The target was a DUF4411 family protein from Dehalococcoides mccartyi, and the sequence used may represent a single domain of it. The site combined a helical surface with adjoining loops, offering hydrophobic side chains, charged groups and exposed backbone to a minibinder of 66 residues.

Target sequence: MNTCIKNIYCLDSSVFVDIHRYYDVKEFWDTLDNSFTVGSIISHRIVFDELTTNAKLCSSLSTWISERRKYFFGETPTQARYVSEIVKLFPGIIDPFSKKDQADPWLIGLALERQSRSPLFPATYSVVSQESSASSVKIPAVCKHFNVKHLDLPEFMKDIGLVLSVKKI

Starting binder: QDEPEFSLRYAKAIKSLIKAIERTDDPDEREELLQAIESLLSSLDPGDREFLRRVIEELLEKRKRR

This is the structural model for those sequences.
């Protein structure tokens, strides 16, 4: 009871997109909403911008995200120091041909910033993203280097108790 | 460090740091963000550093005009 360490998950945009695409049921959205409210999930302002300004995304997803802006935290100097370190060590995390803002190093920086604080209650921060099969993007390798846990979407759903069949249409 | 993609990756990272500065009002925090940019530049060979500095200066001029 008194020694429980809280798990807090930092979600990449791919998590929200894939839930909307493949698991678009009320139970998932209610669970995510509760998780935001109790503070067990957070994300980054750059992820927020990606989800709310992309015309190709469904407007209902964008609206749902827009209503939850306060859980998407902005850039800080501490995050920027981590971003600089990440890019020096893992330049491949930046896609040179993407027109999108580069959320990945900032999301990891947010997790590192939050994990390094001395909160009233200790917490373990994890980064959640759908890993690309392309070899040029290595979020798990960056997380391993900095001792931050990485989860993909199935692992995240298992952690938070969302158990649905893989036969979802 | 000589690959064009490597220089582009640094330029995009610096662009994101510049955007962070633009969203930050506190002068002390803005200075810390500038130091993160300098840290990236300092890790480059002199030729790459000068090229990226020129790209950054041109990018900053475009943002002022907008």
């Amino acid at each position: 009871m008194n020694t429980c360490i809280k798990n807090i998950y930092c979600l990449d945009s791919s998590v929200f997109v894939d839930i909307h695409r493949y698991y678009d049921v009320k139970e998932f959205w209610d669970t995510l909403d509760n998780s935001f409210t109790v503070g067990s999930i957070i994300s980054h302002r750059i992820v927020f911008d990606e989800l709310t300004t992309n015309a190709k995304l469904c407007s209902s997803l964008s609206t749902w995200i827009s209503e939850r802006r306060k859980y998407f935290f902005g850039e800080t100097p501490t995050q920027a120091r981590y971003v600089s370190e990440i890019v020096k060590l893992f330049p491949g995390i930046i896609d040179p041909f993407s027109k999108k803002d580069q959320a990945d190093p900032w999301l990891i920086g947010l997790a590192l910033e939050r994990q390094s604080r001395s909160p009233l209650f200790p917490a373990t921060y994890s980064v959640v993203s759908q890993e690309s099969s392309a070899s040029s993007v290595k979020i798990p390798a960056v997380c391993k280097h900095f001792n931050v846990k990485h989860l993909d979407l199935p692992e995240f759903m298992k952690d938070i108790g969302l158990v649905l069949s893989v036969k979802k249409i | 460090q000589d690959e064009p993609e490597f220089s582009l990756r640094y330029a995009k990272a610096i662009k994101s740091l510049i955007k962070a500065i633009e969203r930050t009002d506190d002068p002390d925090e803005r200075e810390e963000l500038l130091q993160a940019i300098e840290s990236l530049l300092s890790s480059l060979d002199p030729g790459d550093r000068e090229f990226l500095r020129r790209v950054i200066e041109e990018l900053l001029e475009k943002r002022k005009r907008r």

All structures and outcomes came from computation, and none was measured experimentally. Each mutant was made from and compared with the baseline, the best design up to that point. Mutations always refer to the binder.

## Mutant 1: R9V, K12Y, R23Y

With R9V, K12Y and R23Y, all in the first helix, the modelled interface deteriorated sharply. R9 and K12 had donated hydrogen bonds to the backbone of a target loop, while R23 had formed a salt bridge with the target's E75. The mutant could not be placed reliably, and the cost of each lost basic side chain could not be separated.

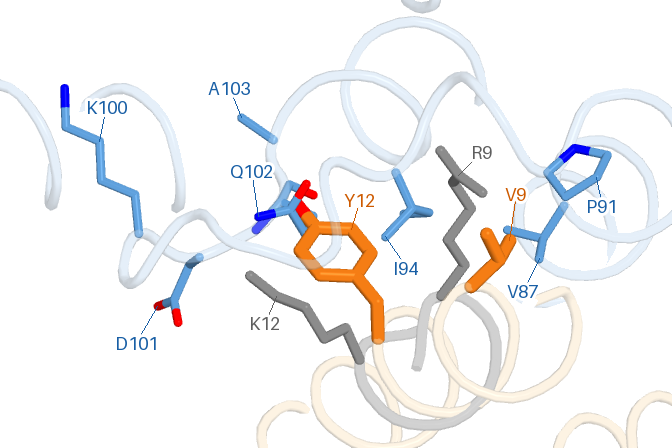
K12Y and R9V laid onto the earlier pose near target P91, I94 and Q102, with old side chains gray, new ones orange and target residues blue. Dashes in these pictures mark polar contacts in a single prediction; only those that persist from model to model count as bonds in the text.

## Mutant 2: A13M

A13M, in the first helix, made the modelled interface deteriorate. Alanine had touched the target's V87, and methionine also reached target V83, P105 and W106. The added contacts did not explain the result, though the longer chain may have been awkward to accommodate.

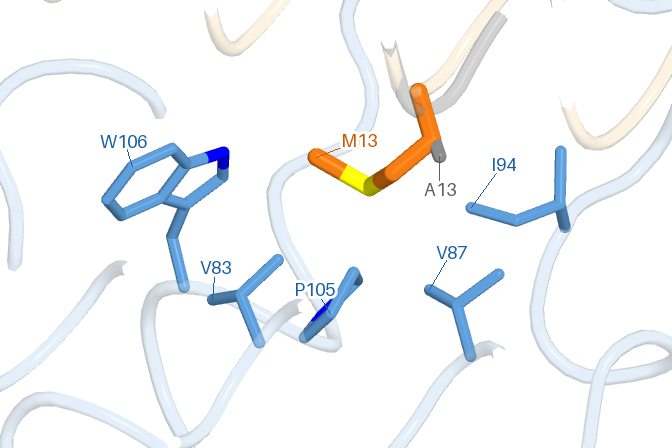
A13M among target V83, V87, P105 and W106.

## Mutant 3: L40H

A large deterioration of the modelled interface followed L40H in the second helix. Leucine had rested against the target's S84 and V87, whereas the mutant had no dependable pose. A polar imidazole was probably a poor substitute for hydrocarbon at this patch.

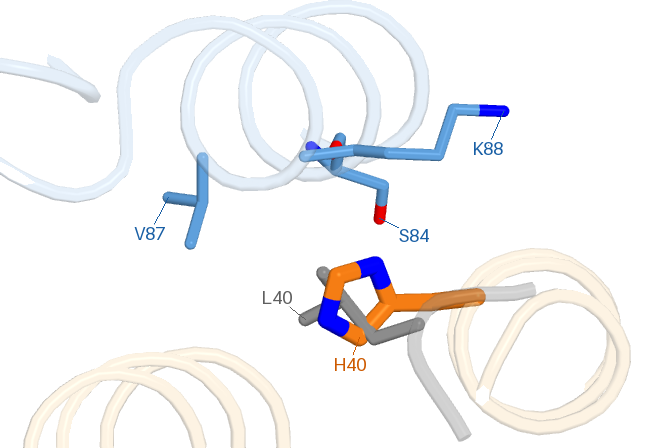
L40H beside target S84, V87 and K88.

## Mutant 4: A20I, L33H, L40I

When A20I, L33H and L40I were combined, the modelled interface deteriorated severely. A20 had lain against the target's E75 and W106, L33 had grazed target P77 and its neighbours, and L40 had covered target S84 and V87. No convincing complex emerged. Crowding by the branched isoleucines was one possible cause, and the polarity of histidine another.

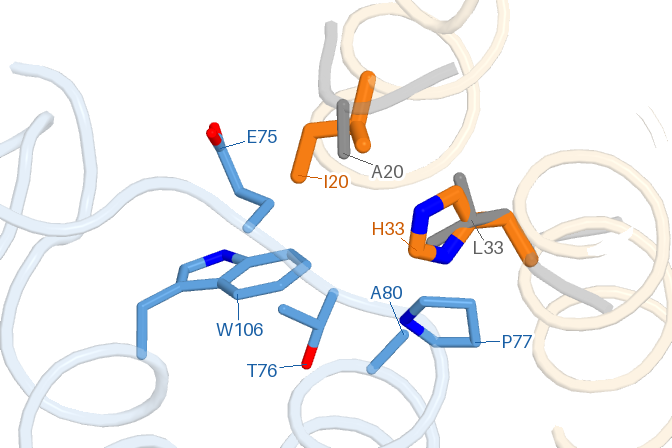
A20I and L33H superimposed on the earlier pose, near target E75, P77 and W106.

## Mutant 5: R9H, Y10A, K19R

The modelled interface deteriorated with R9H, Y10A and K19R in the first helix. H9 kept the backbone hydrogen bonds to target P91 and I94, and R19 kept the salt bridge to target D101. However, A10 scarcely reached target V87, which tyrosine had covered, and binder E5 lost contact with target P96 and F97. Reduced packing was a plausible cause, though no mutation was isolated here.

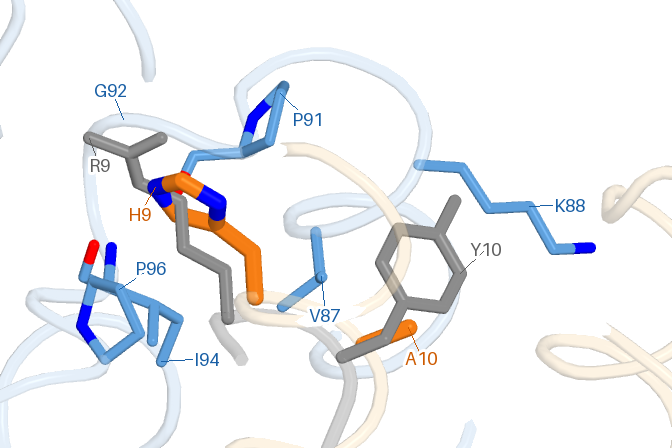
R9H and Y10A near target V87, P91 and I94.

## Mutant 6: F6L, L17A, E32F

F6L, L17A and E32F together caused the modelled interface to deteriorate greatly. Position 6, in the opening loop, lost the target's P91, and shortening L17 removed packing against target A80 and W106. F32 met target P77, as glutamate had. The loss of hydrophobic contact probably mattered, but could not be blamed on one mutation.

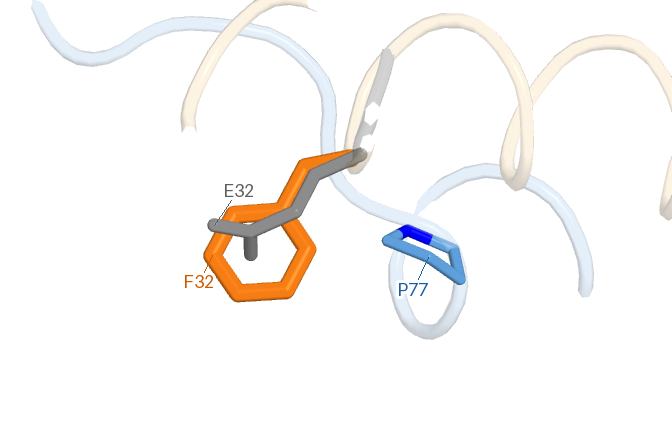
E32F beside target P77, with the old binder laid onto the new pose.

## Mutant 7: S16Q, A36T, L40F

With S16Q, A36T and L40F, the modelled interface improved, and this mutant became the baseline. The longer Q16 exchanged serine's hydrogen bond to target W106 for one to the backbone of target Q102. T36 gave up a hydrogen bond to target S84 but reached target R81, while F40 extended leucine's packing to target K88. Each larger side chain reached new partners, although their individual contributions remained unknown.

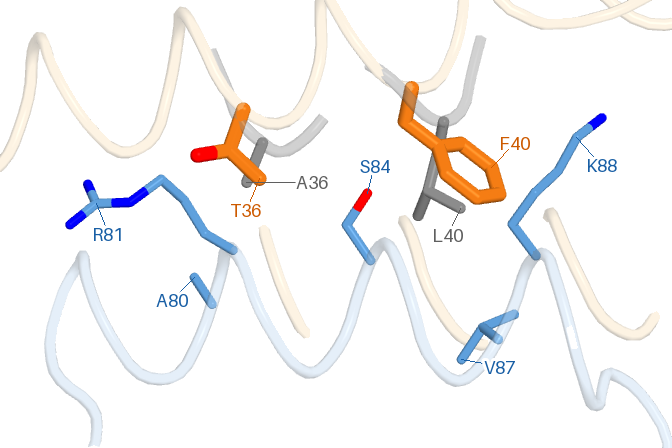
L40F and A36T against target A80, R81, S84, V87 and K88.

## Mutant 8: S43A

S43A, at the end of the second helix, led the modelled interface to deteriorate. A backbone hydrogen bond with the target's K88 gave way to simple packing, and binder L8 lost target F97. Serine's polar character apparently suited this spot better than a bare methyl group.

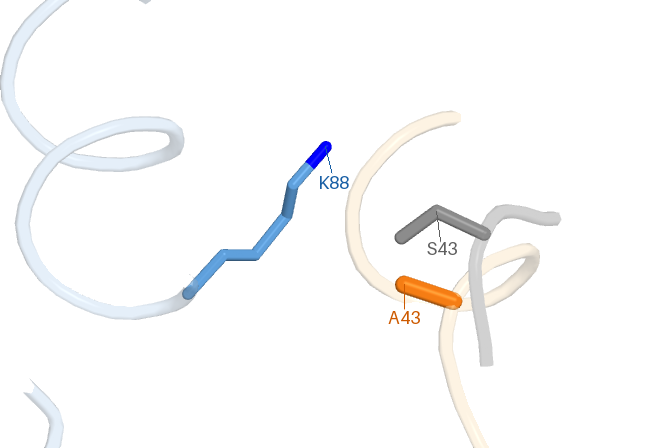
S43A next to target K88.

## Mutant 9: F40R

The modelled interface deteriorated steeply with F40R. The phenyl ring had lain across the target's S84, V87 and K88, and the arginine mutant gave no trustworthy pose. Partly burying a positive charge beside that lysine would probably have been costly.

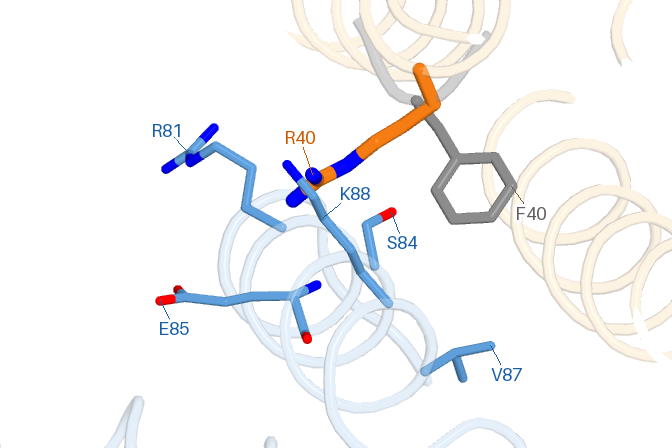
F40R near target S84, V87 and K88.

## Mutant 10: L17N

After L17N in the first helix, the modelled interface deteriorated. Asparagine still touched the target's W106 but no longer its A80, and binder F40 slipped off target V87. A shorter, polar amide seemed less suited than leucine to spanning two nonpolar partners.

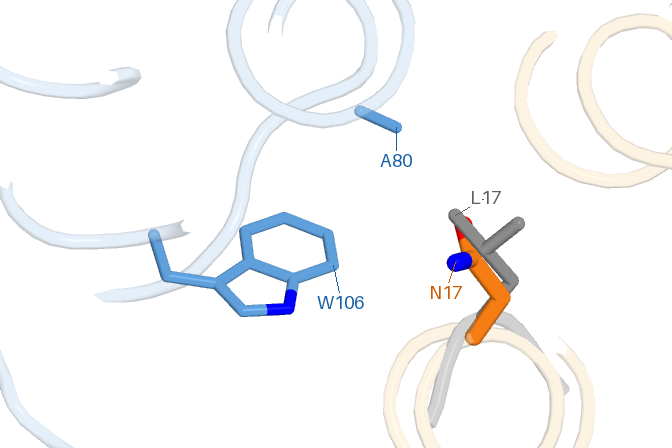
L17N with target A80 and W106.

## Mutant 11: A13V, Q16E, L44I

Combining A13V, Q16E and L44I produced a large deterioration in the modelled interface. V13 added contact with target I94, whereas I44, in a loop, lost leucine's contact with target K88. E16 hydrogen-bonded to target Q102 and W106 but brought a negative charge close to target D101. Repulsion may have outweighed those bonds, although the other mutations could also have contributed.

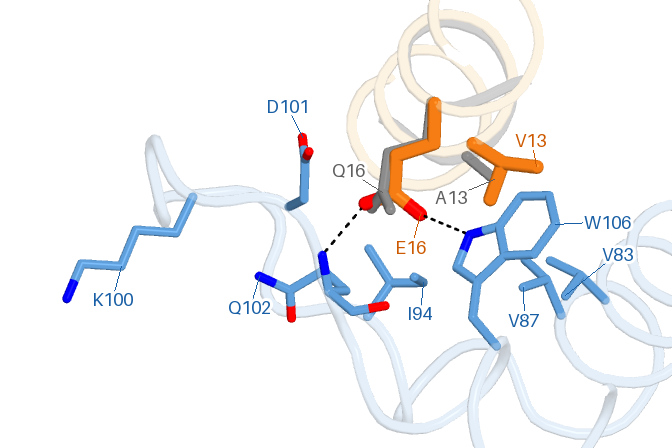
Q16E and A13V near target V87, I94, D101, Q102 and W106.

## Mutant 12: A20G

A20G made the modelled interface deteriorate drastically. Alanine's methyl group had met the target's E75, and without it the binder could not be positioned with confidence. Glycine may also have loosened the first helix.

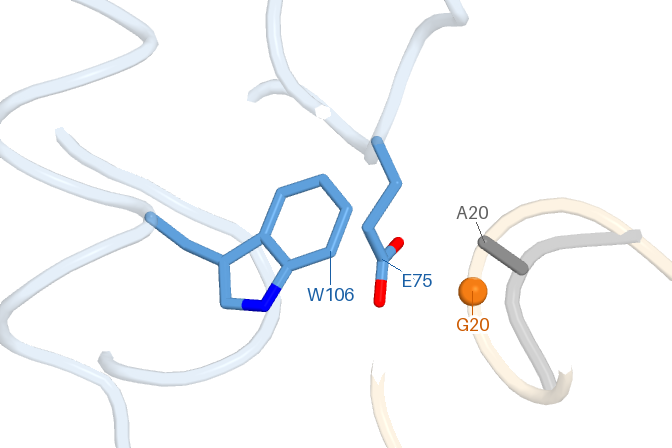
A20G beside target E75 and W106.

## Mutant 13: K12T

With K12T, the modelled interface deteriorated sharply. Lysine had stretched along the target's I94, P96, S98 and Q102, hydrogen-bonding to the backbone of its S98 and K100. Threonine retained only the I94 contact, presumably being too short to reach the loop's carbonyl groups.

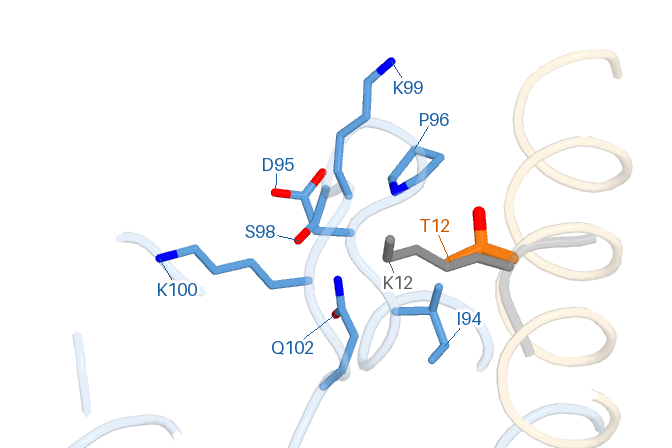
K12T at the target loop containing I94, S98, K100 and Q102.

## Mutant 14: F40H

F40H brought a severe deterioration of the modelled interface. No reliable pose replaced the packing against target S84, V87 and K88. Together with L40H and F40R, this suggested that position 40 required hydrophobicity, and that an aromatic ring alone was insufficient.

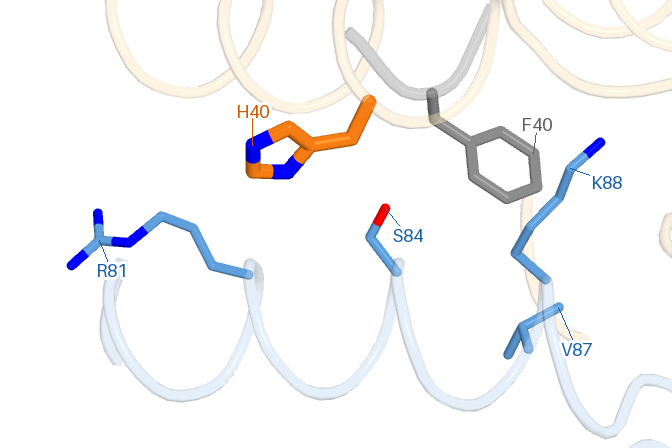
F40H overlaid on the earlier pose, near target S84, V87 and K88.

## Mutant 15: L8Q

L8Q left the modelled interface essentially unchanged and was not carried forward. Leucine, early in the first helix, had contacted the target's F97, while glutamine only brushed its P96. Binder S43 gained packing with target K88 as binder F40 lost target V87. The leucine contact appeared dispensable.

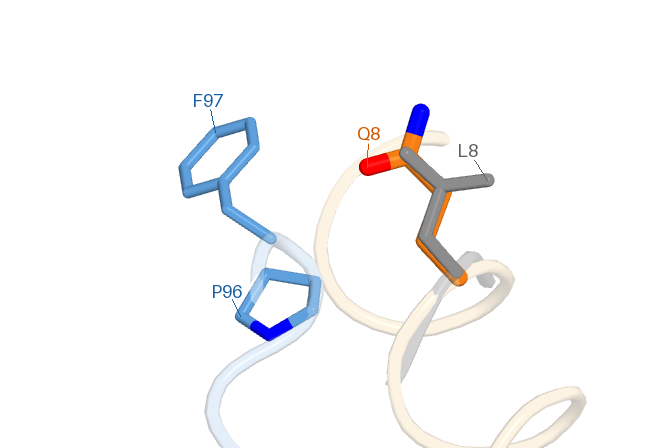
L8Q near target P96 and F97.

## Mutant 16: R9H

The modelled interface improved with R9H alone, which joined the baseline. Histidine preserved packing against the target's P91, I94 and P96, here without arginine's backbone hydrogen bonds. Its compact ring may have fitted the prolines well, though the contacts did not establish why. Binder S43 and F40 shifted contacts just as in the neutral mutant 15. The deterioration of mutant 5 therefore probably reflected its other mutations or its different baseline.

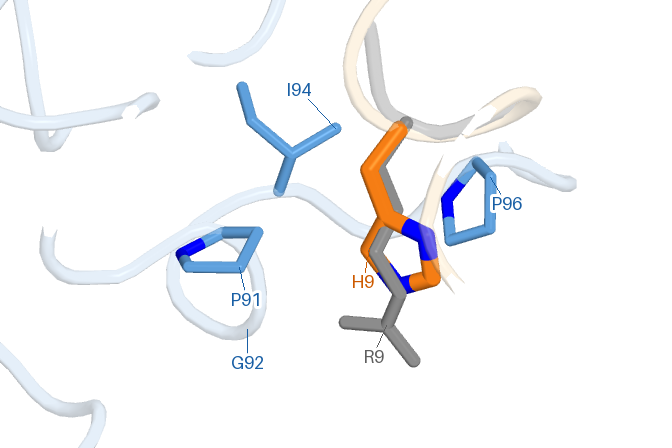
R9H against target P91, I94 and P96.

## Mutant 17: F6L, H9N, A13M

Under F6L, H9N and A13M, the modelled interface held about level, and the baseline was retained. L6 kept contact with target P91, while N9 hydrogen-bonded to that proline's backbone but lost target I94. M13 added target V83 and S84. Since A13M alone had been unfavourable earlier, its effect may have depended on context or been offset here.

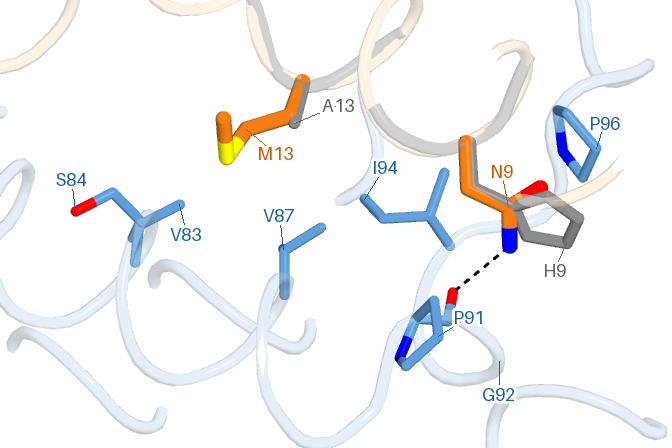
H9N and A13M near target V83, V87, P91 and P96.

## Mutant 18: K19R

K19R made no appreciable difference to the modelled interface and was not kept. Both side chains formed a salt bridge with the target's D101, suggesting that either cation could serve.

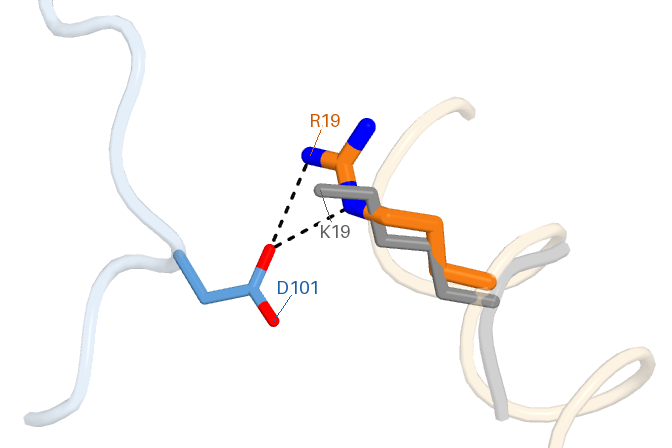
K19R opposite target D101.

## The resulting design

The best design was mutant 16, which carried R9H, S16Q, A36T and L40F. Its interface was confidently modelled and improved on that of the starting binder.

Final binder: QDEPEFSLHYAKAIKQLIKAIERTDDPDEREELLQTIESFLSSLDPGDREFLRRVIEELLEKRKRR

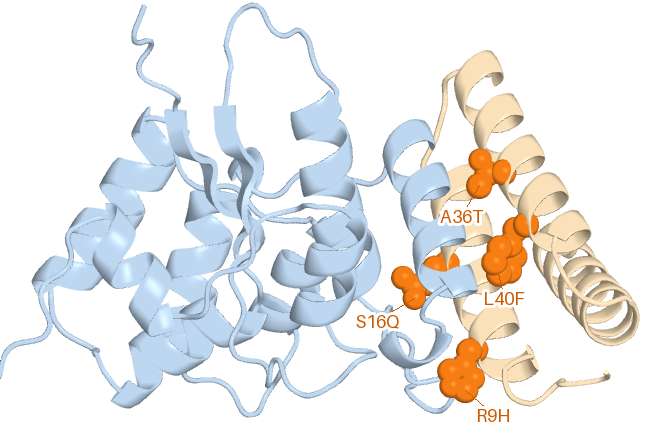
The final complex, with the target pale blue, the binder pale orange and side chains that differ from the start as orange spheres.

Against the target's loop, the predictions favoured a long hydrogen-bond donor, lysine, at binder position 12, with histidine at 9 beside the prolines. Near target D101 they favoured neutral glutamine at 16, though it was only tested alongside other mutations, and accepted lysine or arginine at 19.

Along the helical surface and its rim, they favoured leucine at binder position 17, alanine at 20, a large hydrophobic side chain at 40 and serine at 43. Threonine at 36 and phenylalanine at 40 entered as part of a favourable combination, while position 8 tolerated a polar replacement. The predictions argued against polar or charged residues at 40, shortening at 12 or 17, glycine at 20 and, less certainly, an acid at 16.